Biochemist: The target is a bacterial BrnT family toxin: MPLYFFHWTEDIIEHLTLNGVSPDDFETVVMDEASEVTTSRSTGRPVRIGFTDDGRLLLCVFDWIDDQETEIEPRTAYEIHA

The starting antibody Fv, numbered sequentially along each chain, is: VH: QVQLQESGPGLVKPSETLSLTCTVSGFSIYSDNYHWVRQAPGKGLEWLGVIYLTGRAYYNTPFTSRLTISVDTSKNQFSLKLSSVTAADTAVYYCARLKSASDAHWGQGTLVTVSS VL: EIVLTQSPDFQSVTPKEKVTITCRASQSVNNNLHWYQQKPDQSPKLLIKHASTLLSGIPSRFSGSGSGTDFTLTINSLEAEDAATYYCQQTNSFPLTFGQGTKLEIK

Co-folded model of the target and the binder:
Amino acid sequence: MPLYFFHWTEDIIEHLTLNGVSPDDFETVVMDEASEVTTSRSTGRPVRIGFTDDGRLLLCVFDWIDDQETEIEPRTAYEIHA
Amino acid sequence: QVQLQESGPGLVKPSETLSLTCTVSGFSIYSDNYHWVRQAPGKGLEWLGVIYLTGRAYYNTPFTSRLTISVDTSKNQFSLKLSSVTAADTAVYYCARLKSASDAHWGQGTLVTVSS
Amino acid sequence: EIVLTQSPDFQSVTPKEKVTITCRASQSVNNNLHWYQQKPDQSPKLLIKHASTLLSGIPSRFSGSGSGTDFTLTINSLEAEDAATYYCQQTNSFPLTFGQGTKLEIK
Repeated sequence: MPLYFFHWTEDIIEHLTLNGVSPDDFETVVMDEASEVTTSRSTGRPVRIGFTDDGRLLLCVFDWIDDQETEIEPRTAYEIHA
Repeated sequence: QVQLQESGPGLVKPSETLSLTCTVSGFSIYSDNYHWVRQAPGKGLEWLGVIYLTGRAYYNTPFTSRLTISVDTSKNQFSLKLSSVTAADTAVYYCARLKSASDAHWGQGTLVTVSS
Repeated sequence: EIVLTQSPDFQSVTPKEKVTITCRASQSVNNNLHWYQQKPDQSPKLLIKHASTLLSGIPSRFSGSGSGTDFTLTINSLEAEDAATYYCQQTNSFPLTFGQGTKLEIK
């Protein structure tokens, strides 16, 4: 797991908060090696699917903002039910 | 511009807890991560751990049982506590932001000596 | 843990000559390898990030190359001010690790 940098903006934090997702929840899922790696069908954006510390299953969507794929701009996240 | 400064006692007795604070000017609304790195006299650099502004921390393996890194965003500070110290923990301790989109910033370092 | 092994440990170099320092990783670090310069009694200073990207304000005589496991820092025409210890660092996997360092001195 590389060292990642998360680029949060107030608008994105507010958006995730409306979905019940904190920045810590998002970072936990994205940095967990057990999380599923996939892409969004609608946007092609990177996606990580995994569990928060309190056991919720989240789908986390972001952009890479660098060619090295170490700088992450969060876009959306929400709980899903398998 | 981000600037970092370490502070804390320069002398710590064996078996006690080493406690340092890094004061950061210009805290960003973006999540950054902040590191502690140490360097024993005449030796190389040793990474201790990193903390994210959310409070999540990752530690170097030998330190997982005795190292705690914490952050207080209201004070623009992050801290290191290293318990049960010995002479082997004598080092210059640096706080740093090791990587962002464009730069890395290091404090000037503070020498901590572990001695009776 | 990824071990970074630098070569040489020490080098005495004549000014204006080319200097090459290598860093070898025990596992691939892709391009998540960075180079630092540290002068006596100073904090480390980042020179090169992601194997080859020179930071702003760093003289162009410094360059980096490599990917995966084999990396090189080059100083093309050494200056007296370049006498320092140089460290590679990987950020590809926790724990983050540094090489043991390469000390450069001027002849």

None of these binders has been made or assayed, so structures and outcomes alike are predictions.

Would the heavy-chain N33T/Y34F variant outcompete the starting design for the target?

Structural biologist: Yes, it is predicted to, and it becomes the parent. Heavy-chain Asn33 rests against target Phe5 and hydrogen-bonds to the backbone of target Tyr4; threonine keeps only the packing. Its methyl group may suit that aromatic neighbour. Heavy-chain position 34 has no lasting target contact either way, but could act indirectly, so neither substitution alone gets the credit.

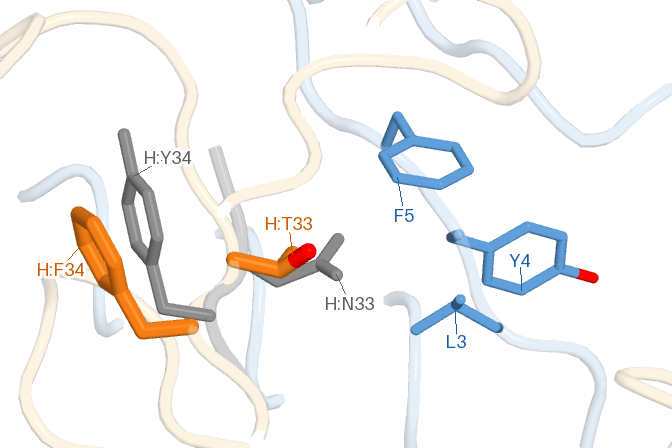
Heavy-chain N33T/Y34F, with old side chains gray, new ones orange, and target Leu3, Tyr4 and Phe5 blue. Each close-up shows one of several predicted models, with close polar atoms joined by dashes; the description keeps to bonds found in a majority of the models.

Biochemist: Does heavy-chain A101N with light-chain N31H bind more tightly than the parent?

Structural biologist: No, about as tightly in the model, so the parent stays. Heavy-chain residue 101 hydrogen-bonds to target Glu71 through its backbone, which either amino acid can do. Light-chain residue 31 trades a hydrogen bond to target Gln68 for packing. Heavy-chain Ser31 gains contact with target His7, and heavy-chain Ser100 a hydrogen bond to Glu71, without net benefit.

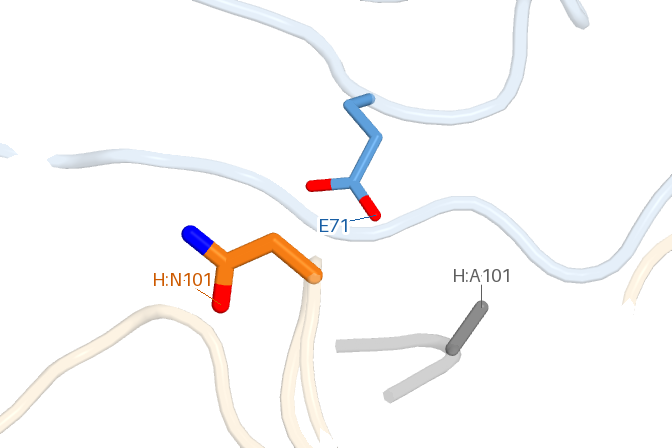
Heavy-chain A101N with target Glu71, the parent superimposed on the new pose.

Biochemist: Weaker or stronger: the binder with light-chain H50Y/F94W?

Structural biologist: Weaker, by prediction, so both are dropped. Light-chain His50 lies against target Gln68 and Thr70; tyrosine keeps the first and hydrogen-bonds to target Glu71. Light-chain Phe94 touches target Leu3 and Met31, whereas tryptophan instead makes a backbone-to-backbone hydrogen bond with target Met1. The new polar bonds may not repay the lost hydrophobic packing.

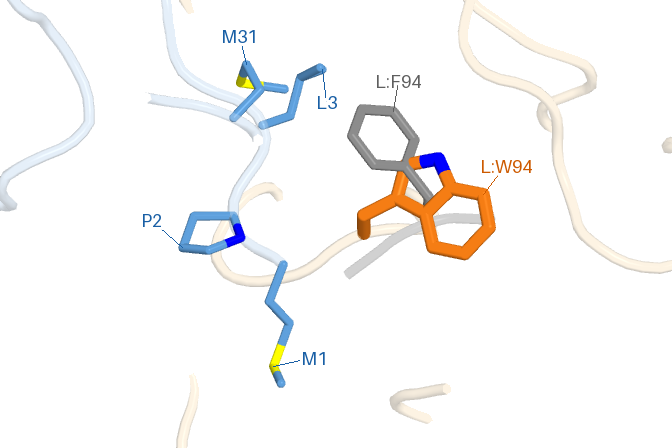
Light-chain F94W with target Met1, Pro2, Leu3 and Met31.

Biochemist: Does heavy-chain T33V/Y52M with light-chain T91Y strengthen or weaken the complex?

Structural biologist: It greatly weakens the predicted complex. In the parent, heavy-chain Thr33 meets target Phe5, heavy-chain Tyr52 hydrogen-bonds to the target's Tyr4 backbone and touches its Phe6, and light-chain Thr91 holds target Leu3 by packing and a backbone hydrogen bond. The variant cannot be placed reliably, so its contacts cannot say which change matters.

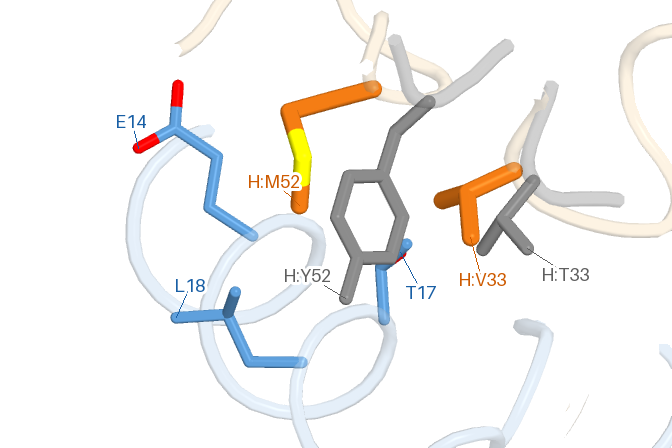
Heavy-chain T33V/Y52M with target Glu14, Thr17 and Leu18, the parent overlaid on the new pose.

Biochemist: Does heavy-chain T33W give the target a stronger partner than the parent?

Structural biologist: No, a far weaker one is predicted. Threonine fits against target Phe5, but with tryptophan no dependable binding arrangement emerges. This substitution stands alone, and suggests there is too little room for an indole ring.

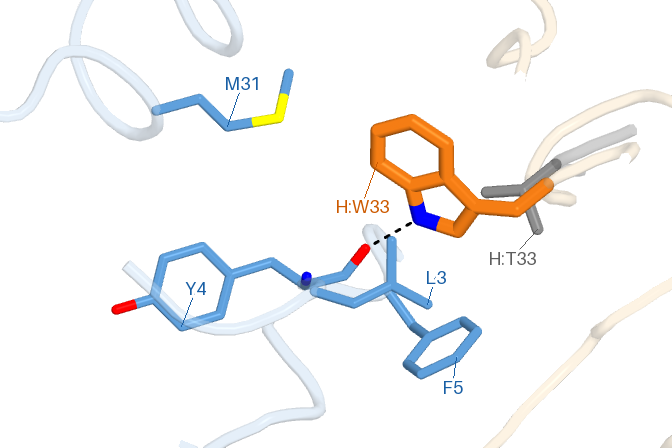
Heavy-chain T33W with target Leu3, Tyr4, Phe5 and Met31.

Biochemist: In the model, does light-chain T91A/S93T tighten or loosen the complex?

Structural biologist: Neither appreciably, and the parent stays. Like threonine, light-chain Ala91 keeps the packing and backbone hydrogen bond with target Leu3, so the hydroxyl looks dispensable. Light-chain residue 93 only grazes target Met1 and Pro2 in both forms. Added contacts elsewhere, with target Met1, Trp8 and Glu10, bring no evident advantage.

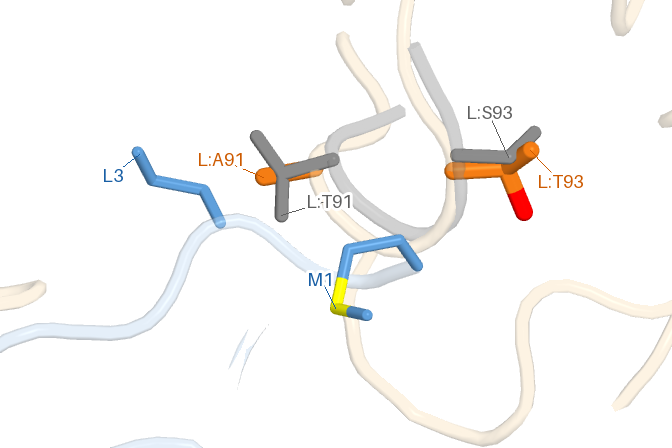
Light-chain T91A/S93T with target Met1 and Leu3.

Biochemist: Would heavy-chain T33F with light-chain S93W outcompete the parent?

Structural biologist: No, it is expected to lose by a wide margin. Heavy-chain Phe33 still meets target Phe5, and light-chain Trp93 now lies against target Met1 and Pro2. But heavy-chain His35 loses target Leu3, and heavy-chain Thr54 loses its packing on target Asp24 and hydrogen bond to target Glu27. Given T33W, the ring at position 33 may be disturbing the surrounding fit.

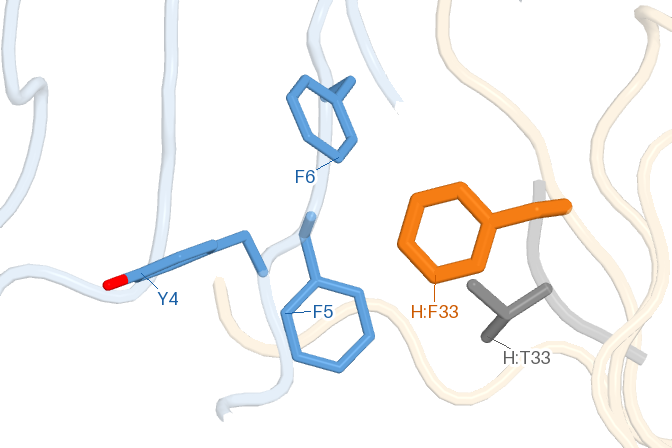
Heavy-chain T33F with target Tyr4, Phe5 and Phe6.

Biochemist: Does the heavy-chain Y30F/T54R variant bind more tightly than the parent?

Structural biologist: No, computed binding is about equal, so neither is kept. Either ring at heavy-chain position 30 covers target Trp8 and Ile13. Heavy-chain Arg54 keeps target Pro23 but gives up threonine's hydrogen bonds to target Asp24 and Glu27. A positive charge near acidic residues does not guarantee a salt bridge.

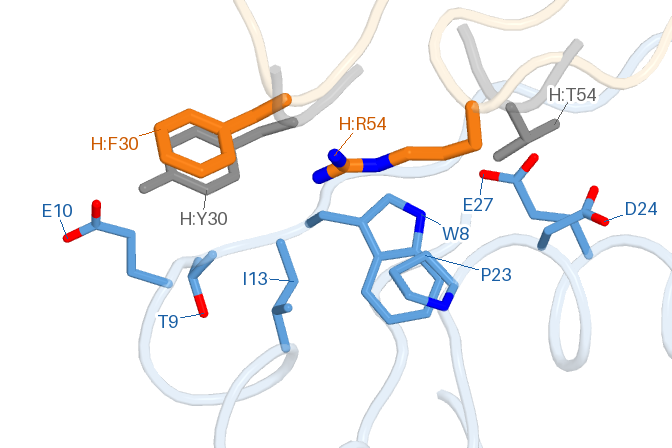
Heavy-chain Y30F/T54R with target Trp8, Ile13, Pro23, Asp24, Glu27 and neighbours.

Biochemist: Weaker or stronger: the binder with heavy-chain K99L?

Structural biologist: Neither, as modelled, and the parent stands. Lysine and leucine both merely brush target Phe5 and His7, so the more hydrophobic residue probably finds little to bury. Heavy-chain Ser31 picks up target His7, to no apparent effect.

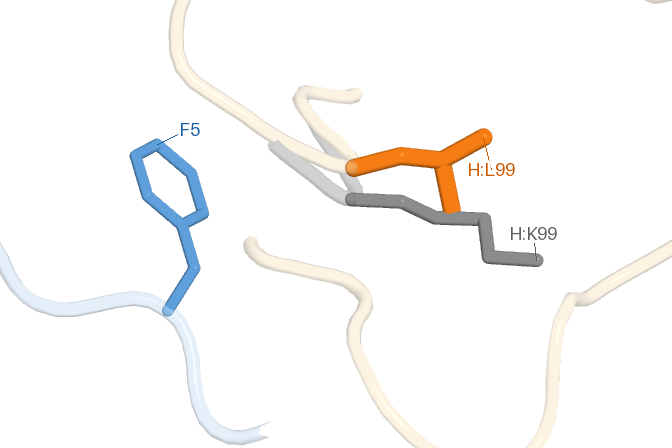
Heavy-chain K99L with target Phe5.

Biochemist: Does light-chain N32Y strengthen or weaken the complex?

Structural biologist: It strengthens the predicted complex and is carried forward. The asparagine scarcely reaches target Pro2 and Thr70. Tyrosine settles against target Pro2 and Glu69 and hydrogen-bonds to the latter's backbone. Its length seems to close a gap, offering both a ring and a polar tip. Meanwhile, heavy-chain Ser31 gains target His7, and heavy-chain Tyr52 loses target Met31.

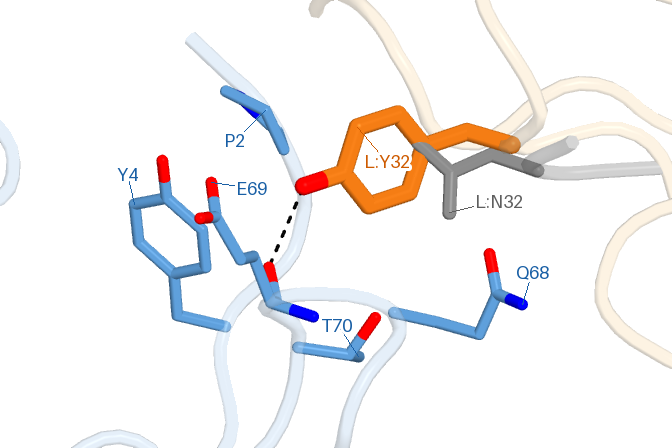
Light-chain N32Y with target Pro2, Tyr4, Gln68, Glu69 and Thr70.

Biochemist: Does heavy-chain Y30W with light-chain T91S make a stronger partner than this new parent?

Structural biologist: No, a weaker one in the prediction. Heavy-chain Tyr30 touches target Trp8 and Ile13 and hydrogen-bonds to target Glu10; tryptophan instead lies along target His7, Trp8 and Thr9. Light-chain Ser91 keeps the backbone bond with target Leu3 but loses the packing that threonine and alanine provide. Either change could be responsible, and neither is retained.

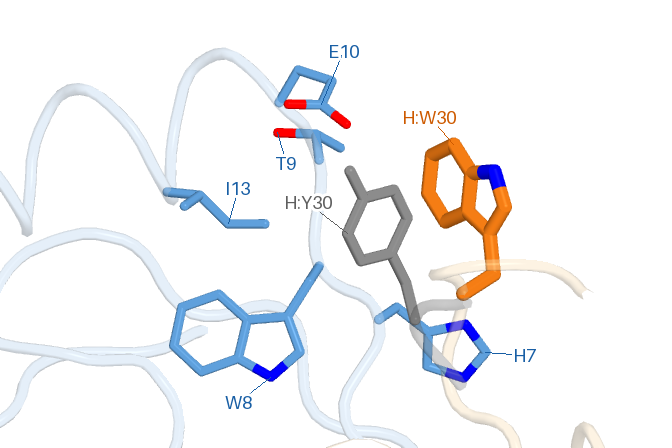
Heavy-chain Y30W with target His7, Trp8, Thr9, Glu10 and Ile13.

Biochemist: In the model, does heavy-chain L53S/L98I/A101L tighten or loosen the complex?

Structural biologist: It tightens the modelled complex, and this variant becomes the parent. On the heavy chain, Leu101 exchanges alanine's backbone hydrogen bond to target Glu71 for packing against target Phe5, Ile98 touches that ring as leucine does, and residue 53 remains without a stable contact. Heavy-chain Ser31, Thr54 and Lys99 add contacts with target Trp8, Glu27 and His7, respectively. Fuller burial of Phe5 is a plausible reason, though no substitution is isolated.

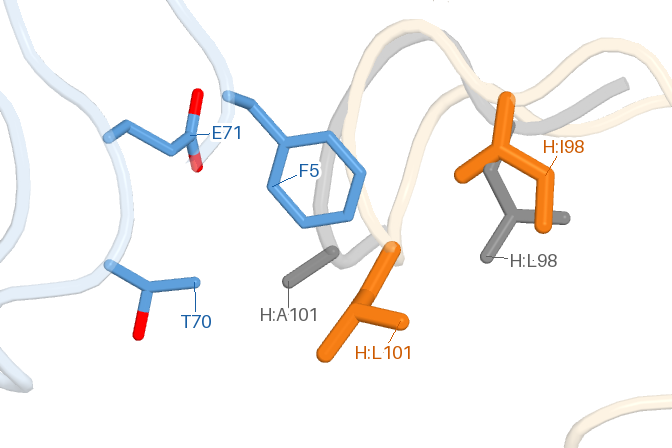
Heavy-chain L98I/A101L with target Phe5, Thr70 and Glu71.

Biochemist: Would the heavy-chain S100P variant outcompete that parent?

Structural biologist: No, it is predicted to lose. Serine touches target Glu71, and proline touches both that and target Phe5, so the contacts don't explain the loss. Proline's rigid backbone and missing amide hydrogen may suit this loop poorly.

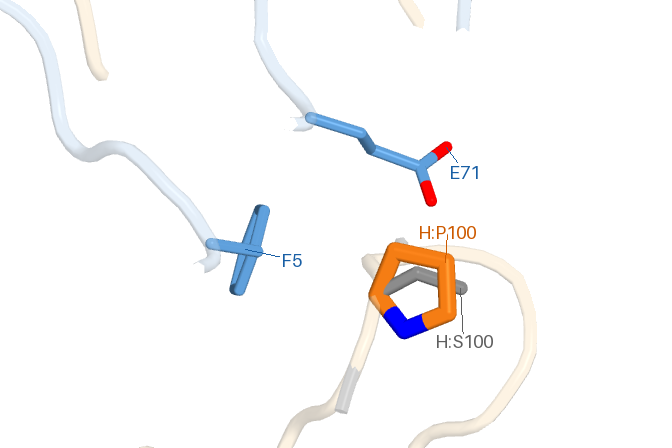
Heavy-chain S100P with target Phe5 and Glu71.

Biochemist: Does heavy-chain Y52F with light-chain H50V/T91M bind more tightly than the parent?

Structural biologist: No, far less tightly in the model, and the binder shifts position. Heavy-chain Phe52 loses tyrosine's hold on target Tyr4 and Phe6, only skimming target Met31. Light-chain Val50 loses histidine's contacts with target Gln68 and Thr70. Light-chain Met91 touches target Leu3 without the backbone bond, while heavy-chain His35 and light-chain Leu96 let go of that leucine, and heavy-chain Tyr58 of Met31. The lost hydrogen bonds may be what keeps the partners aligned.

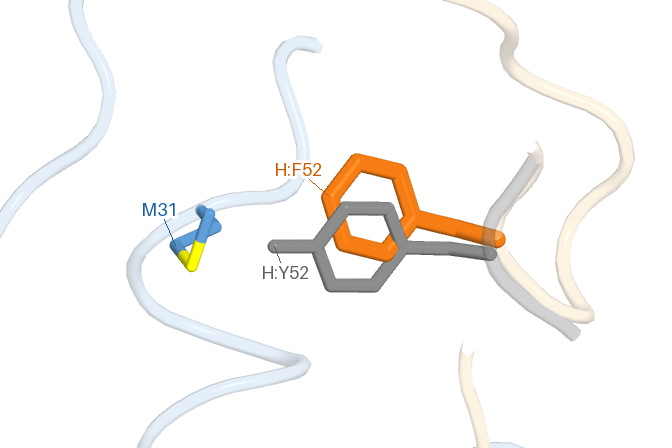
Heavy-chain Y52F with target Met31, the parent superimposed on the new pose.

Biochemist: Weaker or stronger: heavy-chain Y52I/R56V with light-chain T91Y?

Structural biologist: Far weaker, by prediction, with no trustworthy placement on the target. The parent's heavy-chain Arg56 forms salt bridges with target Asp24 and Asp53 and hydrogen-bonds to target Thr28, which a valine side chain cannot do. The contacts of heavy-chain Tyr52 and light-chain Thr91 with the target backbone are also at stake, so the cause cannot be singled out.

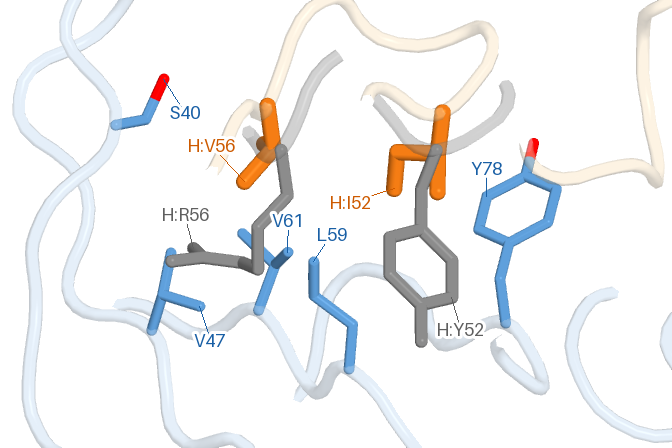
Heavy-chain Y52I/R56V with target Ser40, Val47, Leu59, Val61 and Tyr78, the parent overlaid on the new pose.

Biochemist: Which design comes out best overall?

Structural biologist: The one with heavy-chain N33T/Y34F/L53S/L98I/A101L and light-chain N32Y. It is predicted to bind far better than the starting design, with a confidently modelled interface: VH: QVQLQESGPGLVKPSETLSLTCTVSGFSIYSDTFHWVRQAPGKGLEWLGVIYSTGRAYYNTPFTSRLTISVDTSKNQFSLKLSSVTAADTAVYYCARIKSLSDAHWGQGTLVTVSS VL: EIVLTQSPDFQSVTPKEKVTITCRASQSVNNYLHWYQQKPDQSPKLLIKHASTLLSGIPSRFSGSGSGTDFTLTINSLEAEDAATYYCQQTNSFPLTFGQGTKLEIK

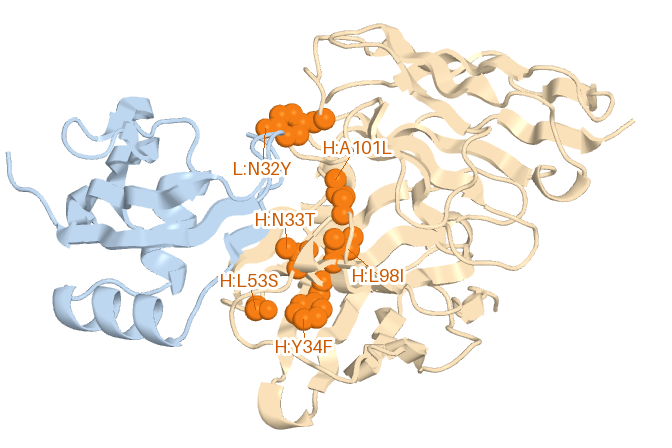
The final complex, with the target pale blue, the binder pale orange, and side chains that differ from the start as orange spheres.

Biochemist: What does this target want from a binder?

Structural biologist: The predictions favor a close, largely hydrophobic fit around its N-terminal segment. Target Leu3 sits among heavy-chain His35 and light-chain Thr91, Phe94 and Leu96. Target Phe5 suits a compact threonine at heavy-chain 33 and aliphatic side chains at 98 and 101. Tyrosines at heavy-chain 52 and light-chain 32 combine packing with hydrogen bonds to the target backbone.

Around that core, the favored design keeps heavy-chain Arg56 against the target's aspartates, heavy-chain Tyr58 against target Met31, and light-chain His50 beside target Gln68 and Thr70. Tyrosine or phenylalanine at heavy-chain 30 covers target Trp8 and Ile13.

The predictions argue against large rings at heavy-chain 33 and proline at heavy-chain 100. Replacing heavy-chain Tyr52 and enlarging light-chain 91 fare very badly, but always occur together, so the cautious choice is to keep the tyrosine and use threonine or alanine at 91. Tryptophan at heavy-chain 30 or light-chain 94 also looks unfavorable, though each appears only alongside another substitution.